# Designing a minibinder against gamma-glutamylcyclotransferase

Target, gamma-glutamylcyclotransferase from a Gammaproteobacteria bacterium: MVSFYFAYGSNMNPARVSERGMQFDAVQGGRLEGFRLVFDKASKAHPDIGHANLTYDPAAAAEGVVYRLTSASEITRMDPYENAPVNYSREVVTVAGVHCWTYFANPAVRFAGLKPSRSYLNHLLAGREYLTPEYYRMLCAVECVEGR

Starting design, a 94-residue minibinder: MSEQKKFVIELYKAFGIEADEEMINILERILSLDEKFFKEAKELFELVKKNPKLFEKVKKEIKEEAKERIEEGEAVGITKGDLKRLVELAKANQ

Predicted structure:
């Protein structure tokens, strides 16, 4: 049974996860080897804005937040917010020595050349205390959509 | 049409939030995962509607958050957390 959740996008903000009604009792930083953070999932309302996703890259790693869920079924409470399985699909990865659920964007909603809005990126930055200083600085340097 | 979906449609209309079918279905799905919470939120929403001062307070708080999410391009408008705040405000005002 998988009772952990790895967030690398806007859910790196624990307050946002609580707002979405997913219950957790521990939070820590984590690193997923072999993947790189991208912003290639098209936003529904503003299709020129990209939301977070992971792409395979054997030379890269993605940092994020690992939540210990209060039950194995808690992850299903996040599925509607990810519009799973249409926009994102849940997969199991290993982070911080435990098996974690995480979300990968499905091919139909992935597009090249997208950038996050500033307000979207700020949700990732809210996870600062769980990130290495180097990764945080990289996030701060991410280019955002002009005028947003 | 499910009872959750009827409630969600009424909720978005009451708060003056334009919601597309995807947004409605997402909140319907959220409420379907917690039937006890759905029934409580529905009941207290009826009480909130009967109190104009309370209604405007709840509407302002939920609408501001939902509009921000919509402007950020999220598929979700109103969240379970928003409805928990509605329930809390309704209980505190009784």
């Amino acid at each position: 049974m998988v009772s952990f959740y790895f967030a690398y996008g806007s859910n790196m903000n624990p307050a946002r996860v609580s707002e979405r009604g997913m219950q957790f009792d521990a939070v820590q930083g984590g690193r997923l080897e072999g993947f790189r953070l991208v912003f290639d999932k098209a936003s529904k309302a503003h299709p020129d804005i990209g939301h977070a996703n992971l792409t395979y890259d054997p030379a890269a790693a993605a940092e994020g937040v690992v939540y210990r869920l209060t039950s194995a079924s808690e992850i299903t409470r996040m599925d509607p917010y990810e519009n799973a399985p249409v926009n994102y699909s849940r997969e199991v990865v290993t982070v911080a020595g435990v098996h974690c659920w995480t979300y990968f964007a499905n091919p139909a909603v992935r597009f090249a050349g997208l950038k996050p809005s500033r307000s979207y990126l700020n949700h990732l930055l809210a996870g600062r205390e769980y990130l290495t200083p180097e990764y945080y600085r990289m996030l701060c340097a991410v280019e955002c959509v002009e005028g947003r | 049409m499910s009872e959750q979906k009827k409630f969600v449609i009424e909720l978005y209309k009451a708060f003056g939030i334009e919601a597309d079918e995807e947004m409605i279905n997402i909140l319907e799905r959220i409420l379907s995962l917690d039937e006890k919470f759905f029934k409580e939120a529905k009941e207290l929403f009826e009480l909130v509607k009967k109190n104009p001062k309370l209604f405007e307070k709840v509407k302002k708080e939920i609408k501001e958050e939902a509009k921000e999410r919509i402007e950020e391009g999220e598929a979700v408008g109103i969240t379970k957390g928003d409805l928990k705040r509605l329930v809390e405000l309704a209980k505190a005002n009784q």

The site on the target includes a charged helical stretch (R16, E19, R20), a pair of rings suited to nonpolar packing (P80, Y81), and a further helical group (S119, Y120, H123). Target loops add S43, K44, H46, H51, N83, A84 and N87, among others. The binder meets this surface with helices 2, 4 and 5 and the loop joining helices 4 and 5.

All structures and binding outcomes here are computed, and none has been measured. Each trial makes one substitution in the best design so far and is compared with that design.

## The loop between binder helices 4 and 5

Trial 1. Does predicted binding go up, go down or stay flat with V76I?

Prediction: Down. In the starting design, binder V76 rests against target Y81. Isoleucine keeps the branched, nonpolar character and adds one carbon, yet the variant cannot be placed reliably on the target. The space beside the tyrosine may be too tight for the larger side chain. V76 stays.

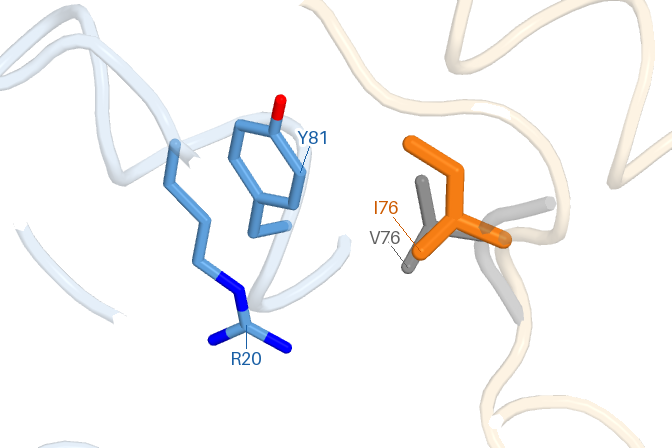
V76I beside target R20 and Y81, with the old side chain in gray, the new one in orange and target residues in blue. These views use one predicted model apiece and draw its polar contacts as dashes; the text follows the consensus of the predictions, so the two can differ.

Trial 2. Could E74S raise the binder's predicted affinity for the target?

Prediction: No, it likely reduces binding greatly. Binder E74 reaches from the loop to form salt bridges with target R16 and R20. Serine is short and neutral, and with it no dependable complex emerges. The likely cause is the loss of a negative charge facing the arginines, and the design keeps E74.

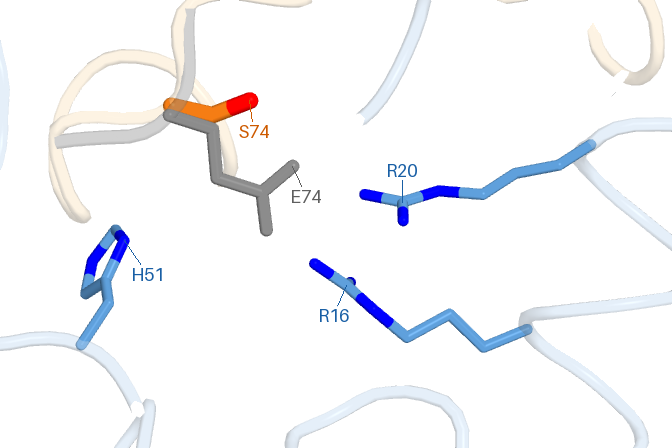
E74S, with the variant laid onto the earlier design's pose, near target R16, R20 and H51.

Trial 3. Is the binder expected to bind better with E74Q?

Prediction: No, far worse. Glutamine has nearly the size and shape of glutamate and can form hydrogen bonds, but it cannot form salt bridges with target R16 and R20. The binder's placement again becomes uncertain. Because length is preserved here, this trial points to charge more clearly than serine does. E74Q is dropped.

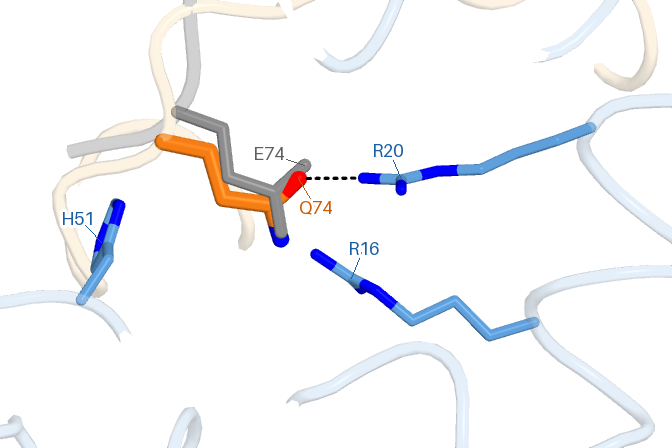
E74Q with target R16, R20 and H51.

## Binder helix 2 and target P80

Trial 4. Evaluate R29H: is the modelled binder better, worse or equivalent?

Prediction: A far worse binder. R29, on binder helix 2, lies along target D79 and P80 and makes a hydrogen bond to the backbone of target A84. The histidine variant has no trustworthy bound arrangement. Its shorter, stiffer side chain probably cannot both cover the proline and reach that backbone. R29 is retained.

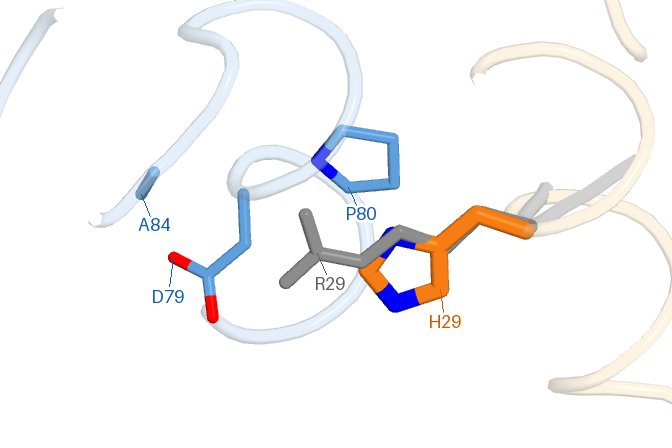
R29H with target D79, P80 and A84.

Trial 5. Up, down or flat: how does I26G affect computed binding?

Prediction: Sharply down. Binder I26, about a helical turn from R29, presses against target P80. Glycine removes the side chain altogether, and the binder no longer docks convincingly. Glycine also tends to destabilize helices, so lost packing and a looser helix 2 may both contribute. The starting design remains the best design so far.

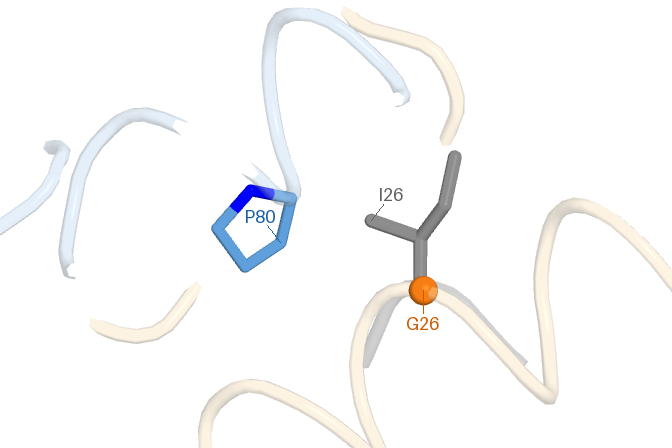
I26G, with the variant laid onto the earlier design's pose, beside target P80.

## The binder loop and helices 1 and 4

Trial 6. Could A75P boost predicted affinity?

Prediction: Yes, it likely boosts binding. A75, in the binder loop, has no lasting contact with the target, and proline only grazes target K44 and Y81. Such light contact seems too little to explain the gain. Proline restricts the backbone, so it may hold its binder neighbours E74 and V76 in a shape suited to the site. A75P is carried forward.

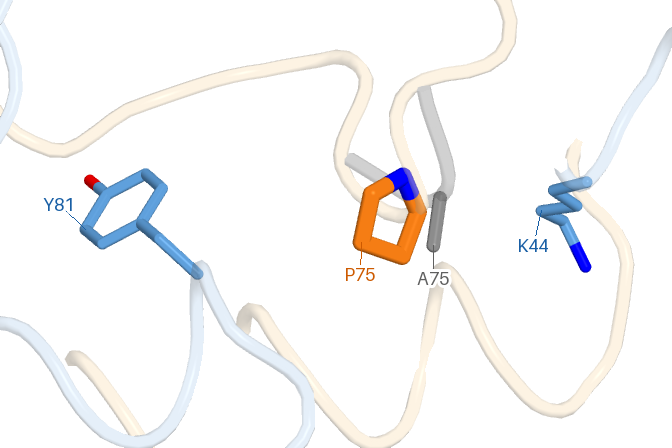
A75P with target K44 and Y81.

Trial 7. Does the modelled binder bind better with F15L?

Prediction: Yes, better. Position 15 is on binder helix 1, where neither phenylalanine nor leucine consistently touches the target. Elsewhere, binder E65 comes close to target E19, a pairing of like charges that would ordinarily be unfavorable. The contacts do not explain the gain, though leucine might alter packing within the binder. F15L joins A75P.

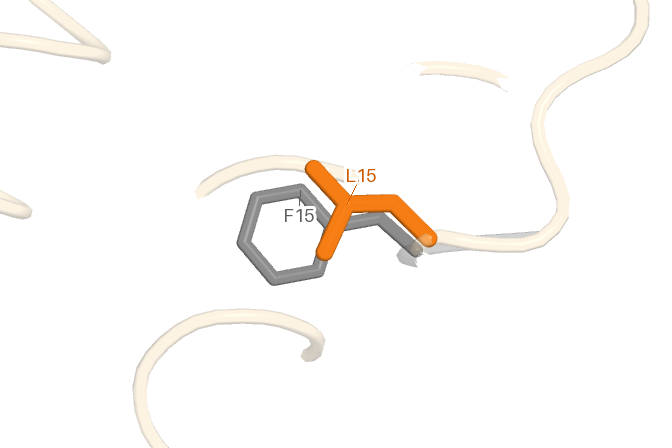
F15L, with no target residue close enough to be drawn.

Trial 8. Evaluate P75A: is the expected result a better, worse or equivalent binder?

Prediction: A far worse binder. Restoring alanine to the binder loop removes the proline that brushes target K44 and Y81, and no reliable docking remains. This agrees with the idea that proline steadies the loop. The variant is simply the starting design plus F15L, so the benefit of L15 may depend on P75. The proline stays.

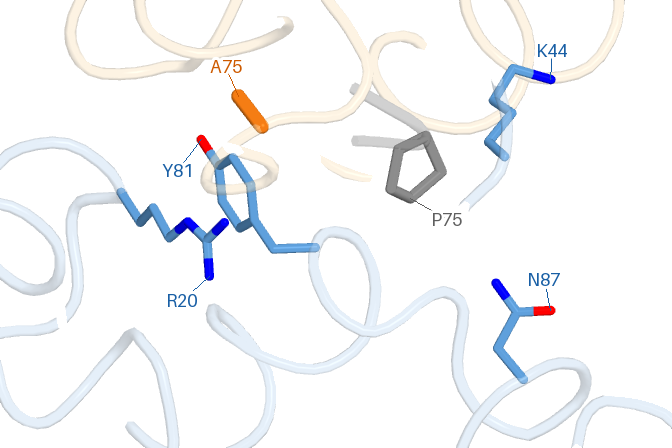
P75A, with the variant laid onto the earlier design's pose, near target R20, K44, Y81 and N87.

Trial 9. Does I70M move predicted binding up or down, or leave it flat?

Prediction: Up. I70, on binder helix 4, only skims target A45, whereas M70 makes a hydrogen bond through its backbone to target H46. Binder E65 also loses its close approach to target E19. Since the new bond uses the backbone, the flexible, unbranched methionine probably helps indirectly, by letting the helix settle differently. I70M is kept.

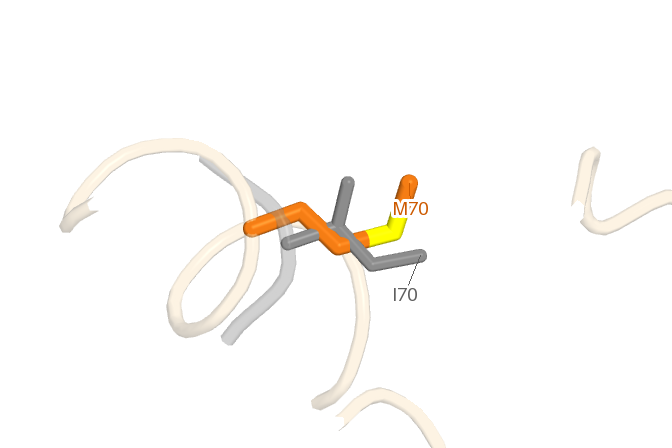
I70M, with no target residue near enough to be drawn.

Trial 10. Could E65R increase computed affinity?

Prediction: Yes, it likely strengthens binding. Neither residue at this position on binder helix 4 holds a steady target contact, but the interface shifts elsewhere. Binder E22 gains a hydrogen bond to target N87, and the backbone of binder G73 bonds to target S43 in place of the K44 backbone. Salt bridges are lost between binder D20 and target K44, and between binder R85 and target E19.

These mixed changes do not clearly explain the result. One possibility is that a positive charge suits the neighbourhood of target E19 better, even without direct pairing. E65R is carried forward.

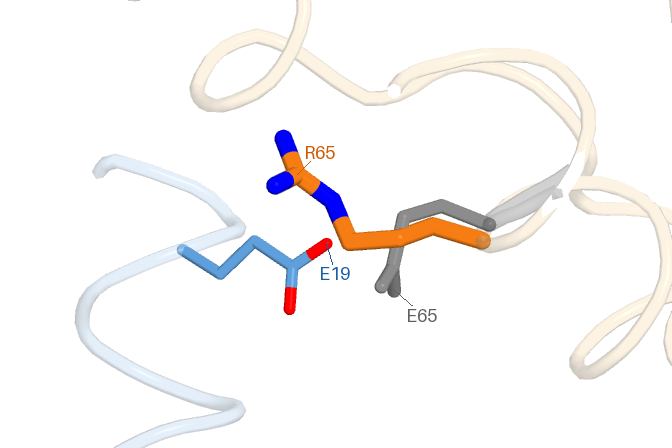
E65R with target E19.

## The surfaces around target R16 and Y81

Trial 11. Is binding predicted to be better with E74L?

Prediction: No, far worse. In the best design so far, binder E74 bridges from the loop to target R16 and R20 and also leans on target H51. Leucine offers bulk for packing but no charge, and the variant finds no convincing position on the target. As with serine and glutamine, the missing carboxylate is the likely cause. E74L is discarded.

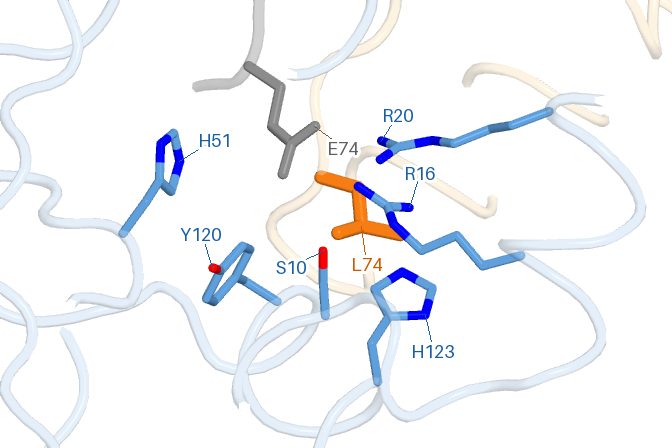
E74L, with the variant laid onto the earlier design's pose, among target S10, R16, R20, H51, Y120 and H123.

Trial 12. Evaluate I30L: better, worse or equivalent in predicted binding?

Prediction: Far worse. I30, on binder helix 2, sits against target P80 and Y81, and leucine touches the same pair. The losses appear elsewhere: binder T79 stops packing against target E19, and binder G81 loses its backbone-to-backbone hydrogen bond with that residue. Moving the side chain's branch point may shift the binder enough to loosen these contacts. I30 stays.

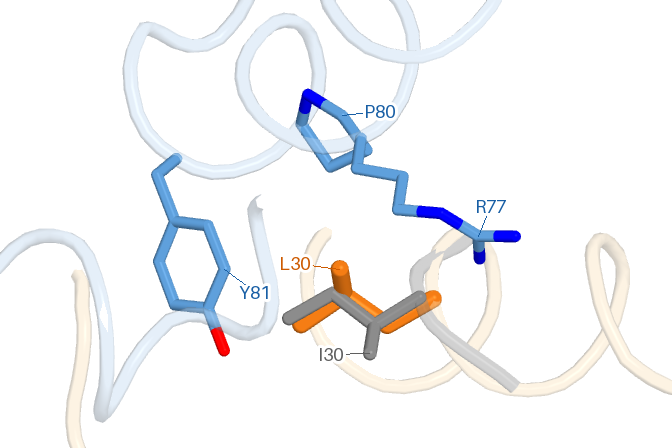
I30L with target R77, P80 and Y81.

Trial 13. Up, down or flat: what does I30D do to modelled binding?

Prediction: Down. Aspartate still contacts target P80 and Y81 and adds a hydrogen bond to Y81. Binder I26 gains packing against target Y81 and loses it against N83. Binder T79 trades its packing and hydrogen bond with target E19 for a bond to that residue's backbone.

The new bond to Y81 may partly offset the cost of placing a charge against the rings. Since nonpolar leucine fares worse still, isoleucine's particular shape appears to matter more than hydrophobicity alone. I30 is again retained.

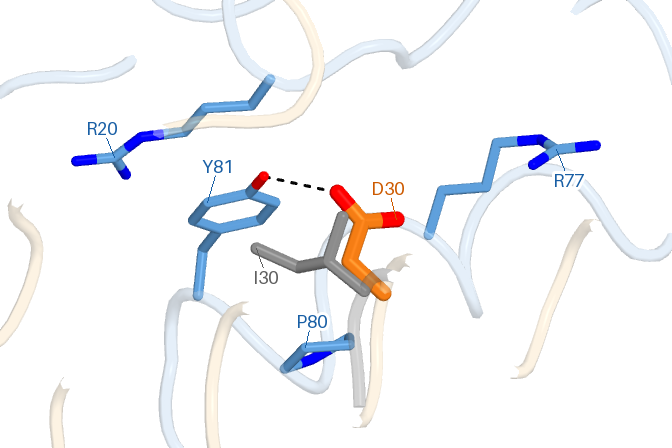
I30D with target R20, R77, P80 and Y81.

Trial 14. Could E72Y boost the expected affinity?

Prediction: No, it likely reduces binding severely. E72, on binder helix 4, forms a salt bridge with target R16, hydrogen bonds to target S119 and H123, and packs against S119 and Y120. Its backbone also bonds to target H51. With tyrosine, no well-defined complex is obtained, probably because a bulky neutral ring cannot reproduce this polar network. E72 stays.

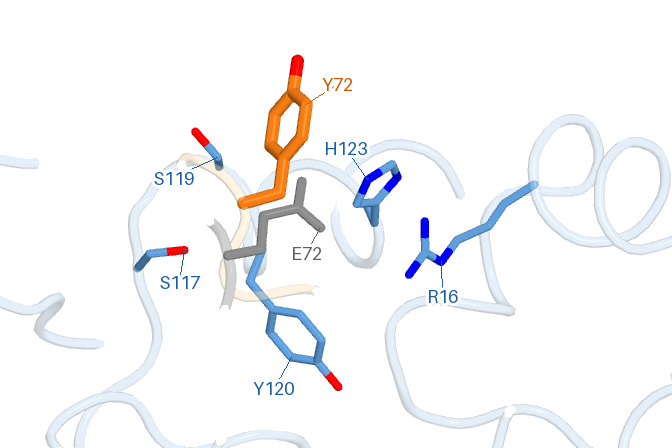
E72Y with target R16, S117, S119, Y120 and H123.

Trial 15. Is the binder expected to bind the target better with E74D?

Prediction: Yes, better. Aspartate in the binder loop preserves the salt bridges to target R16 and R20 while giving up the packing against target H51. Together with the serine, glutamine and leucine trials, this suggests that negative charge is the main requirement. The shorter side chain may also have less flexibility to lose on binding. E74D is kept.

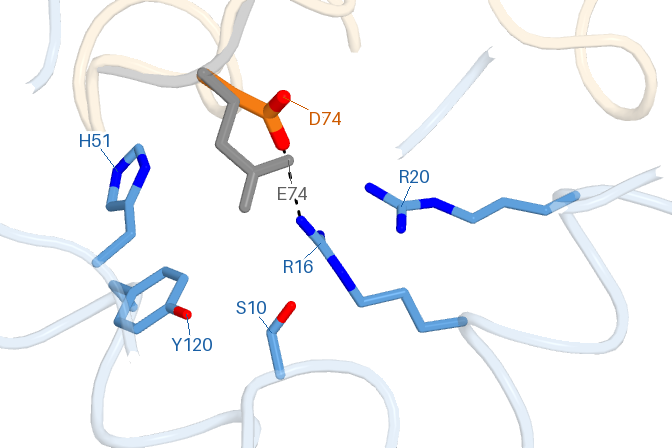
E74D with target S10, R16, R20, H51 and Y120.

## The whole interface

The best design overall carries F15L, E65R, I70M, E74D and A75P. It is predicted to bind far better than the starting design, and its interface is modelled with confidence.

Final sequence: MSEQKKFVIELYKALGIEADEEMINILERILSLDEKFFKEAKELFELVKKNPKLFEKVKKEIKERAKERMEEGDPVGITKGDLKRLVELAKANQ

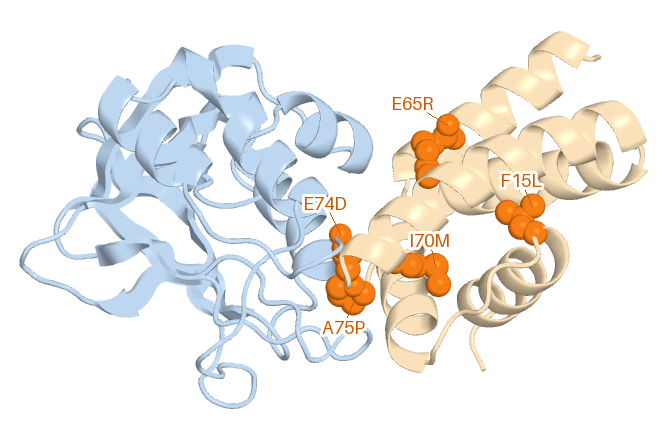
The whole final complex, with the target in pale blue, the binder in pale orange and the side chains that differ from the start as orange spheres.

The predictions favor acidic binder side chains facing the target's arginines: glutamate at 72 for target R16, S119 and H123, and a carboxylate at 74, preferably aspartate, for target R16 and R20. Around target P80 and Y81 they favor closely fitted binder residues, with isoleucine at 26 and 30, valine at 76, and arginine at 29 reaching the backbone of target A84. Binder P75, M70, L15 and R65 are also preferred, probably for indirect reasons.

The changes to avoid in the binder, by these predictions, are a neutral residue at 74, tyrosine at 72, glycine at 26, histidine at 29, aspartate at 30 and a return to alanine at 75. Even the conservative substitutions I30L and V76I lower predicted binding, so the surface around target Y81 appears to ask for a specific side-chain shape.